Substitutions in a minibinder against a putative Brevundimonas tail assembly chaperone

The target is a putative tail assembly chaperone from Brevundimonas.

Target sequence: MANPMKGEVSFETGGDTYVLAYTINALVTLESKLGVTTSQLGELLGANLSMGNLRTLFWAGLLANHDCTEEQAGNLISDIGIQKAGELIGEALSKAFPEAGKSTARPRPAAAGTGKTS

Starting minibinder: DEIPLKKKYKETVEKDGEEYILELLKLNLDEGVYFADFVLTDEDGEEYYFQVFVDNGKPFTMFKQPDFVDKVLKRLALQAIKENQ

Predicted structure:
């Protein structure tokens, strides 16, 4: 069962329980895999997701409690559906990193507005 | 793959006496899921970006959005998908 104080979210499929969590190790993995900093990850989550980086996000969240490949994570997405997977990712990220994916209150582009670097 | 839009999808949204312009920028279809990219521009010209996903006609966002924008985002996404099929 997921521990909400640890930023965990659970789901069930195929008779098994899976736990999604974005630990510091998961965020480091995402930074390396996606080529972004943690702050840039928030921008990606707001408006630049692809199917591939959605799968990578889901996979990285599973690694805290499960030993799986990106392909196996993709199979789990297929099992529960993309809507459920996306909602679980968003919930788990919000618990671990409260500013993740908040797009409505922040102008997205410091780089597009008056920013000094991209 | 990006879906060419047949028209502009643009709508004025009001909150607390302020007007915002919501515009669909881009519609992509990838493995049966639509990705709709939006910008909301306030009266000062500040831009806020959103992405809506539609799978089997069911729209959703990864993160919760304020109610006033959430309903319009999902409605415009569904409209654009229907009209550009």
């Amino acid at each position: 069962m997921a521990n909400p104080m640890k930023g965990e979210v659970s789901f069930e499929t195929g008779g098994d329980t899976y736990v999604l969590a974005y630990t510091i190790n998961a965020l480091v993995t995402l930074e390396s895999k996606l080529g972004v900093t943690t702050s840039q990850l928030g921008e990606l989550l707001g408006a630049n997701l692809s199917m591939g980086n959605l799968r990578t996000l889901f996979w990285a969240g599973l690694l805290a409690n499960h030993d799986c490949t990106e392909e196996q994570a993709g199979n789990l997405i297929s099992d529960i559906g993309i809507q459920k997977a996306g909602e679980l990712i968003g919930e788990a990220l919000s618990k671990a990193f409260p500013e993740a994916g908040k797009s409505t209150a922040r102008p997205r582009p410091a780089a597009a507005g008056t920013g000094k670097t991209s | 793959d990006e879906i060419p839009l047949k028209k502009k999808y643009k709508e004025t949204v009001e909150k607390d006496g302020e007007e915002y312009i919501l515009e669909l920028l881009k519609l992509n279809l990838d493995e049966g899921v639509y990705f709709a990219d939006f910008v909301l521009t306030d009266e000062d010209g500040e831009e806020y970006y959103f992405q809506v996903f539609v799978d089997n006609g069911k729209p959703f966002t990864m993160f919760k959005q304020p109610d006033f924008v959430d309903k319009v985002l999902k409605r415009l996404a569904l409209q654009a998908i229907k009209e550009n099929q």

All structures and effects described here are computed predictions, and none has been checked by experiment.

1. F53M, in binder strand 4, is predicted to improve binding. F53 rests against target L49, whereas M53 only grazes target L49 and L54, and binder F35 loses its packing against target M51. The contacts do not explain the gain, though a slimmer, flexible side chain may fit more easily here. F53M enters the working design.

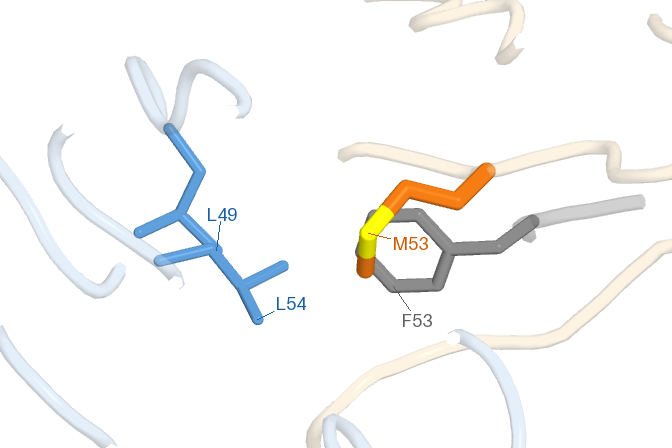
F53M with target L49 and L54, with the old side chain in gray, the new one in orange and target residues in blue. These views use one predicted model apiece and draw its polar contacts as dashes; the text follows the consensus of the predictions, so the two can differ.

2. F50H, also in strand 4, is predicted to be neutral. The more polar ring trades target A105 for target S103, and binder K26 gains a hydrogen bond to target N48. The exchange brings no net advantage, so F50 stays.

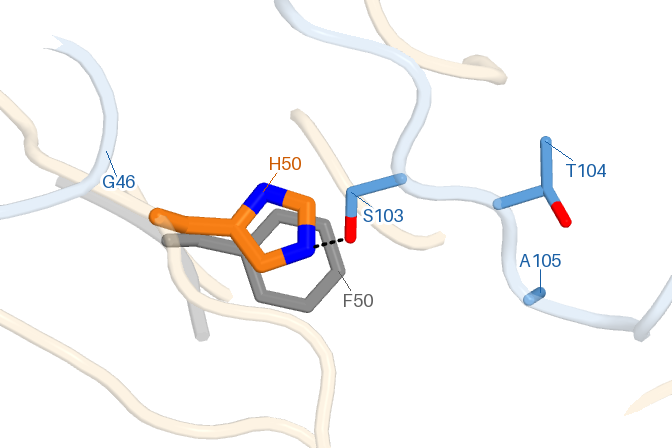
F50H with target G46, S103, T104 and A105.

3. D55V, in strand 4, gives a poorer predicted binder. The aspartate sits against target I82, which valine hardly reaches. Binder F35 and M53 gain packing against target M51 and L49, respectively, but binder D30 loses its hydrogen bond to the target M51 backbone. A hydrophobic neighbour apparently does not make this a site for valine, and D55 is kept.

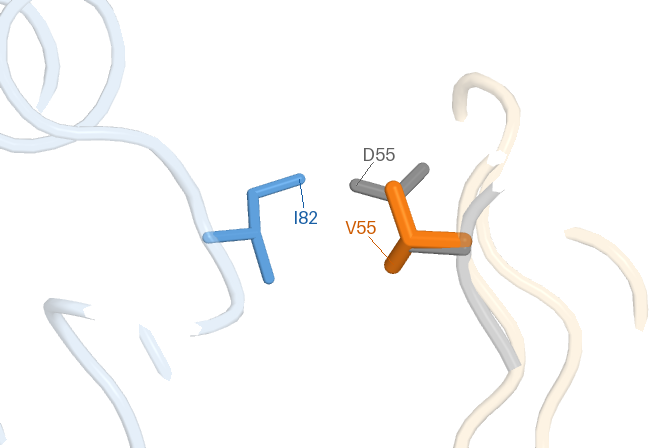
D55V with target I82.

4. K26Q, in strand 2, leaves predicted binding about the same. Neither the charged lysine nor the neutral glutamine holds a steady target contact. Elsewhere, binder F35 picks up target M51 and binder Y48 picks up target A105 and R106, without evident benefit. The working design keeps K26.

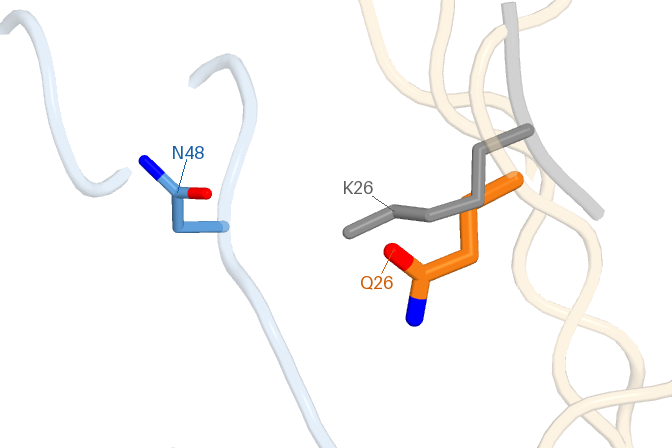
K26Q with target N48.

5. With D55M, the modelled interface deteriorates sharply. Methionine gives up the packing against target I82 and only brushes target Q83. Binder V33, F35 and Y48 gain contacts with target I82, M51 and R106, respectively, but the hydrogen bond from binder D30 to the target M51 backbone disappears again. Aspartate may help hold the binder where that bond can form. The substitution is dropped.

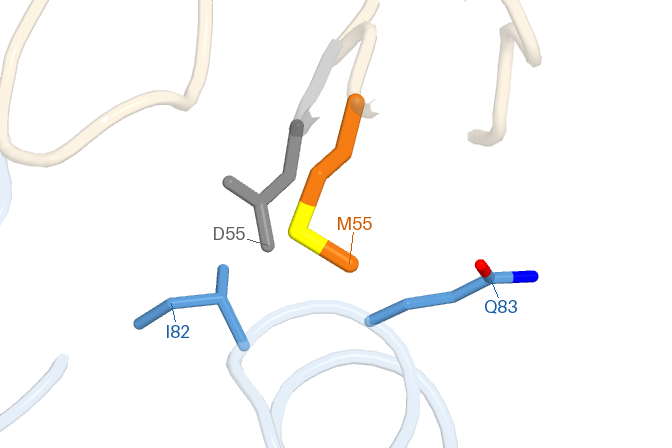
D55M with target I82 and Q83.

6. Y49E, in strand 4, has no clear predicted effect. Tyrosine skims target G46, A47, S103 and T104, while glutamate settles against A47. The binder shifts, and its F35 regains target M51. This position seems to tolerate a charge without profiting from it, and Y49 remains.

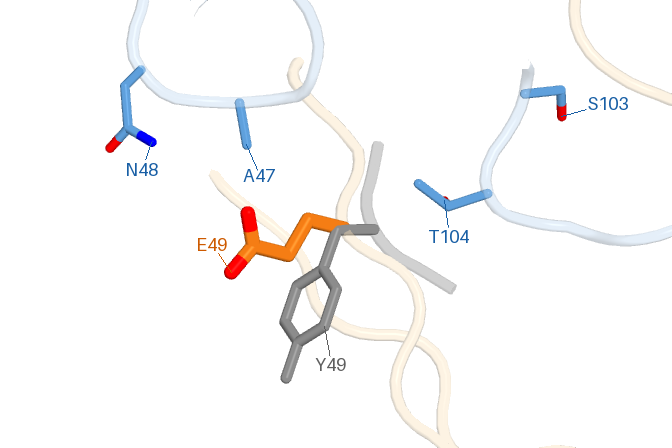
Y49E with target A47, N48, S103 and T104.

7. E31V, in a binder loop, is predicted to be neutral. Both side chains lie against target M51, suggesting that glutamate's methylene groups serve this contact about as well as valine does. E31 is retained.

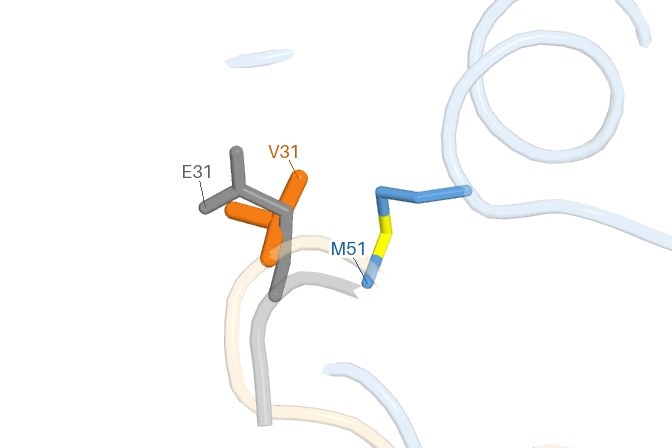
E31V with target M51.

8. P66I, in another loop, makes little difference to predicted binding. Proline has only a glancing contact with target A105, and isoleucine has no lasting one, so little seems to be at stake here. A hydrogen bond appears between binder K26 and target N48, but the substitution is not adopted.

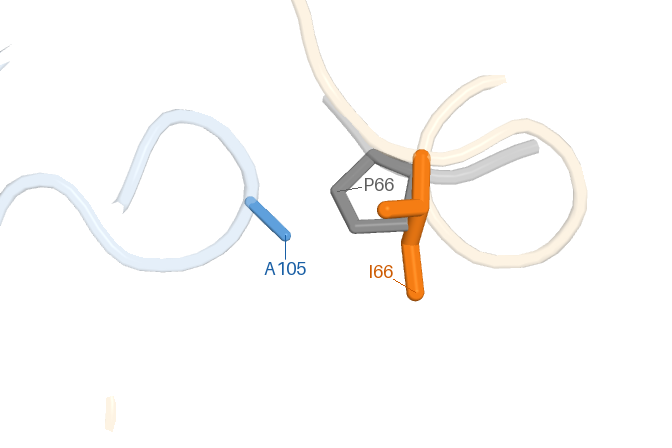
P66I with target A105, with the previous binder superimposed on the new pose.

9. D55I is predicted to be strongly deleterious. Aspartate packs against target I82, but the isoleucine variant cannot be placed on the target with confidence, so there are no new contacts to interpret. Together with valine and methionine, this suggests that the charge or polarity of D55 matters. It stays in the working design.

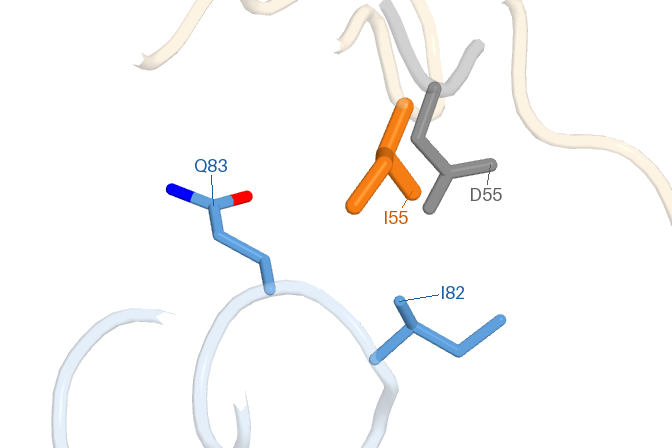
D55I with target I82 and Q83.

10. F50Y yields neither a better nor a poorer predicted binder. With the added hydroxyl, the ring leaves target A105 and lightly touches target A47, while binder Y48 takes over the A105 contact. As with histidine, the choice of ring seems to matter little, and F50 is kept.

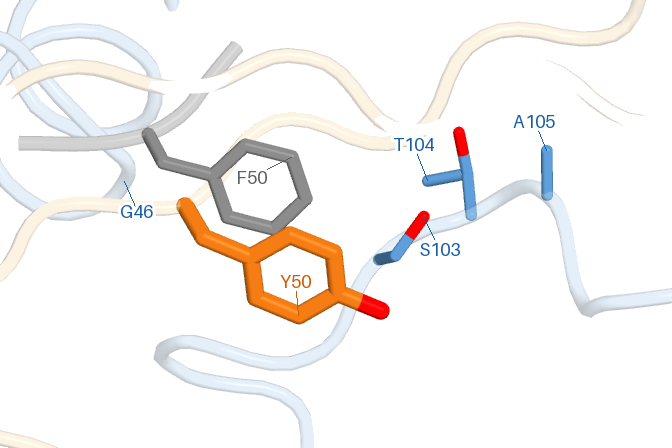
F50Y with target G46, S103, T104 and A105.

11. With A77V, in binder helix 1, the modelled interface improves. Neither residue makes a steady target contact, but the binder repositions. Its K26 hydrogen-bonds to target N48, its F35 packs against target M51, and its D37 meets target A47. The effect is presumably indirect, perhaps because the larger side chain adjusts packing within the binder. A77V joins F53M in the working design.

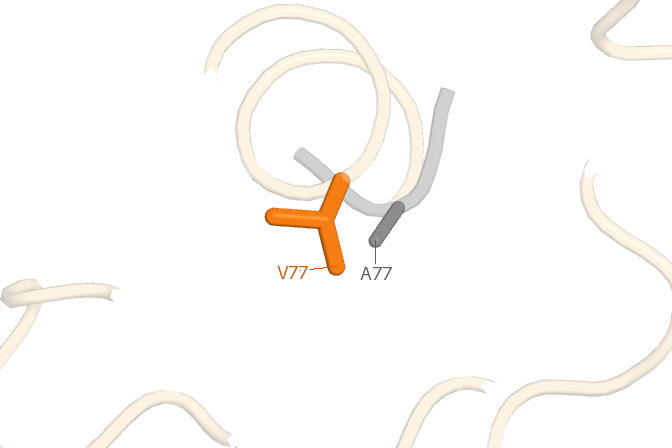
A77V, with no target residue near enough to be drawn.

12. F60V, in strand 5, is predicted to impair binding severely. Phenylalanine covers I82 and Q83 on a target helix, whereas valine contacts Q83 and E87 and lets go of I82. The hydrogen bond from binder K58 to target Q83 is also lost. New packing of binder M53 against target L54 and I82, and of binder Y48 against target R106, does not compensate. The ring's reach probably matters here, and F60 stays.

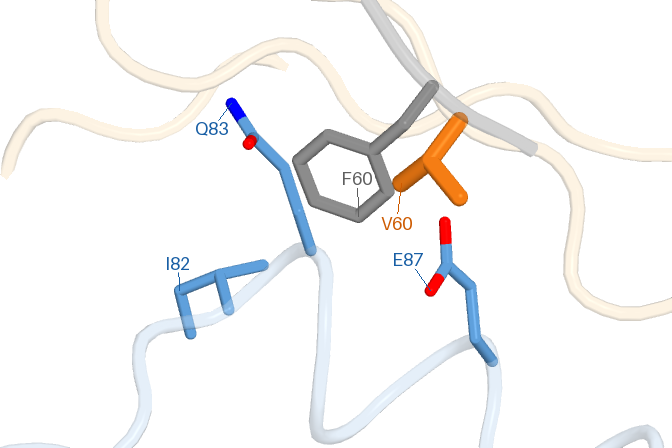
F60V with target I82, Q83 and E87.

13. D37F, in strand 3, is predicted to be neutral. Aspartate touches target A47 and hydrogen-bonds to the backbone of target N48. Phenylalanine cannot make that bond but spreads over target G46, A47, N48 and L49. In the shifted pose, binder K26 bonds to the target A47 backbone and binder F50 meets target A105, while binder Q51 loses target G46, A47 and L49. Gains and losses appear to cancel, so D37 remains.

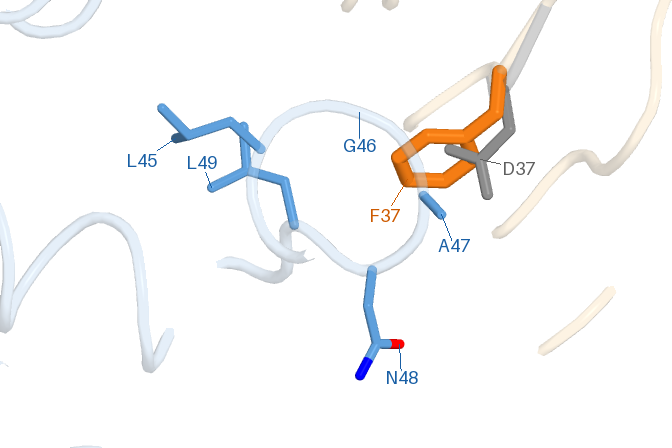
D37F with target L45, G46, A47, N48 and L49.

14. E46N, in strand 4, leaves predicted binding essentially unchanged. Glutamate only just reaches target R108, and asparagine makes no persistent contact. Any attraction between the opposite charges seems to contribute little. E46 is kept.

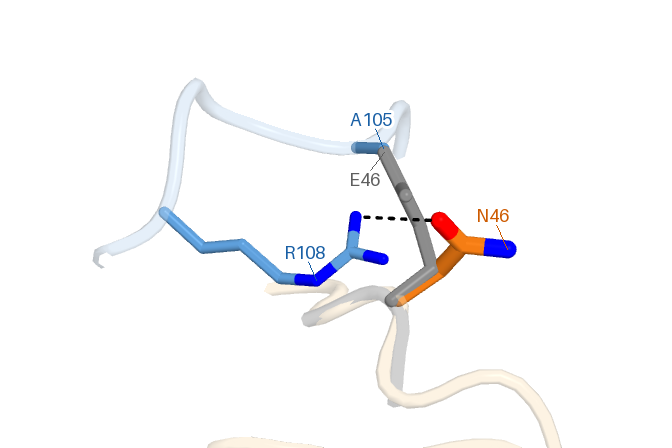
E46N with target A105 and R108, with the previous binder superimposed on the new pose.

15. For M53W, the predicted effect is strongly negative. In the working design, methionine now packs against target L49, and tryptophan extends this to target L54, I82 and G86. However, the binder moves: its K26 loses the hydrogen bond to target N48, and its D30 and Q51 lose packing against target M51 and G46, respectively. The bulky ring probably displaces the surrounding interface, which fits the earlier preference for methionine over phenylalanine. M53 stays.

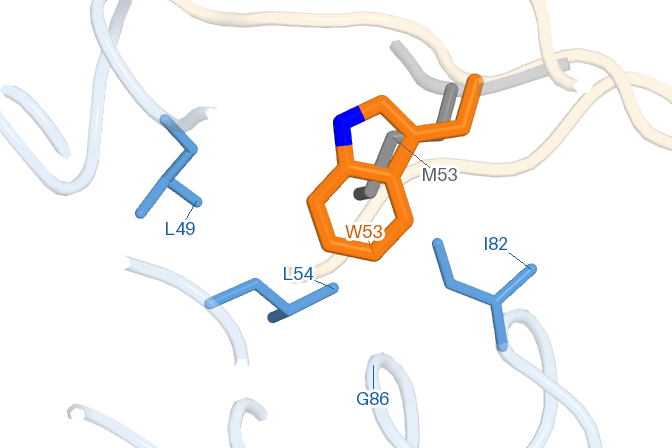
M53W with target L49, L54, I82 and G86.

16. Y49M has a negligible predicted effect. Tyrosine now rests on target G46, while methionine makes only faint contacts with target G46, A47, A105 and R106. As with glutamate, removing the ring appears to cost little. The working design keeps Y49.

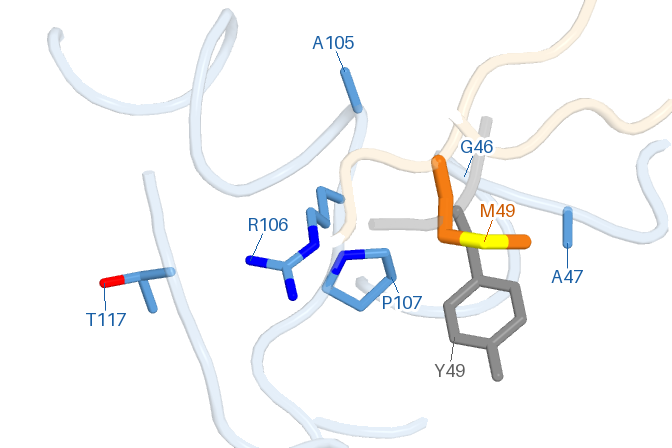
Y49M with target G46, A47, A105, R106, P107 and T117.

17. Q51P, in strand 4, is predicted to be beneficial. Glutamine lies against target G46, A47 and L49. As the pose shifts, proline keeps G46 and L49 and exchanges A47 for target L45. Proline often disrupts strands, but here its compact, nonpolar ring may suit the leucines better than a polar amide does. Q51P is carried forward.

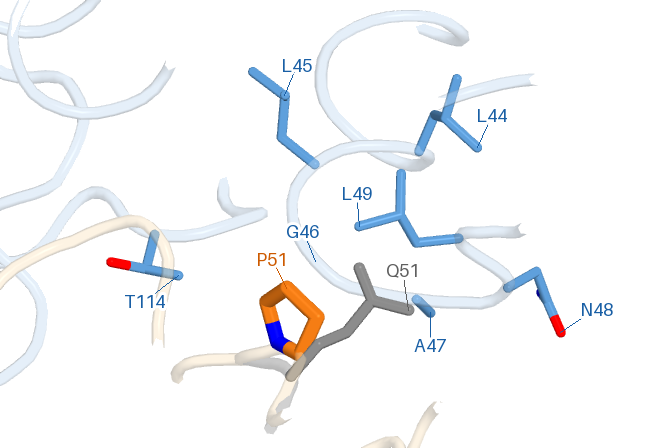
Q51P with target L44, L45, G46, A47, N48, L49 and T114.

The best design overall combines F53M, A77V and Q51P. It is a far better predicted binder than the starting design, and its interface is modelled with confidence.

Final sequence: DEIPLKKKYKETVEKDGEEYILELLKLNLDEGVYFADFVLTDEDGEEYYFPVMVDNGKPFTMFKQPDFVDKVLKRLVLQAIKENQ

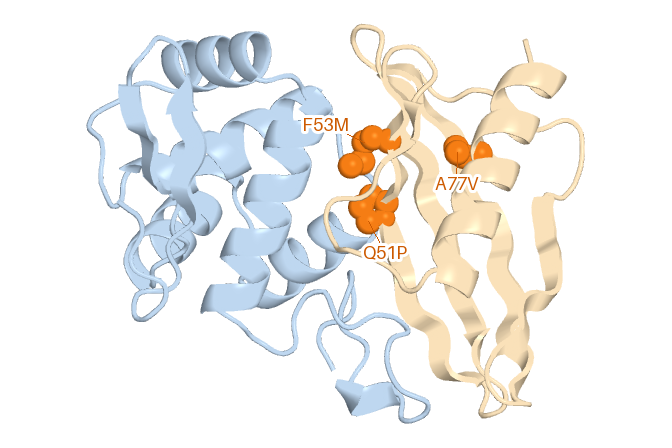
The final complex, with the target in pale blue, the binder in pale orange and side chains that differ from the start as orange spheres.

The predictions favor a binder that covers both the target's L45 to M51 stretch and its helical surface from I82 to L93 with mostly nonpolar side chains. Binder F35 and P51 cover the former, F60 and F63 cover the latter, and V33 and M62 bridge them. Hydrogen bonds supplement this packing: binder K26 and D37 to target N48, binder D30 to the target M51 backbone, and binder K58 to target Q83. The roles of binder D30, V33, F35, K58, M62 and F63 are inferred from contacts alone, since none is substituted.

Among the binder positions varied, the predictions favor proline at 51, flexible methionine at 53, aspartate at 55, phenylalanine at 60 and, away from the interface, valine at 77. Binder positions 26, 31, 37, 46, 49, 50 and 66 tolerate the substitutions tried without gaining from them. The predictions argue against bulky rings at 53, hydrophobic replacements at 55 and shrinking 60 to valine, even where these create new packing.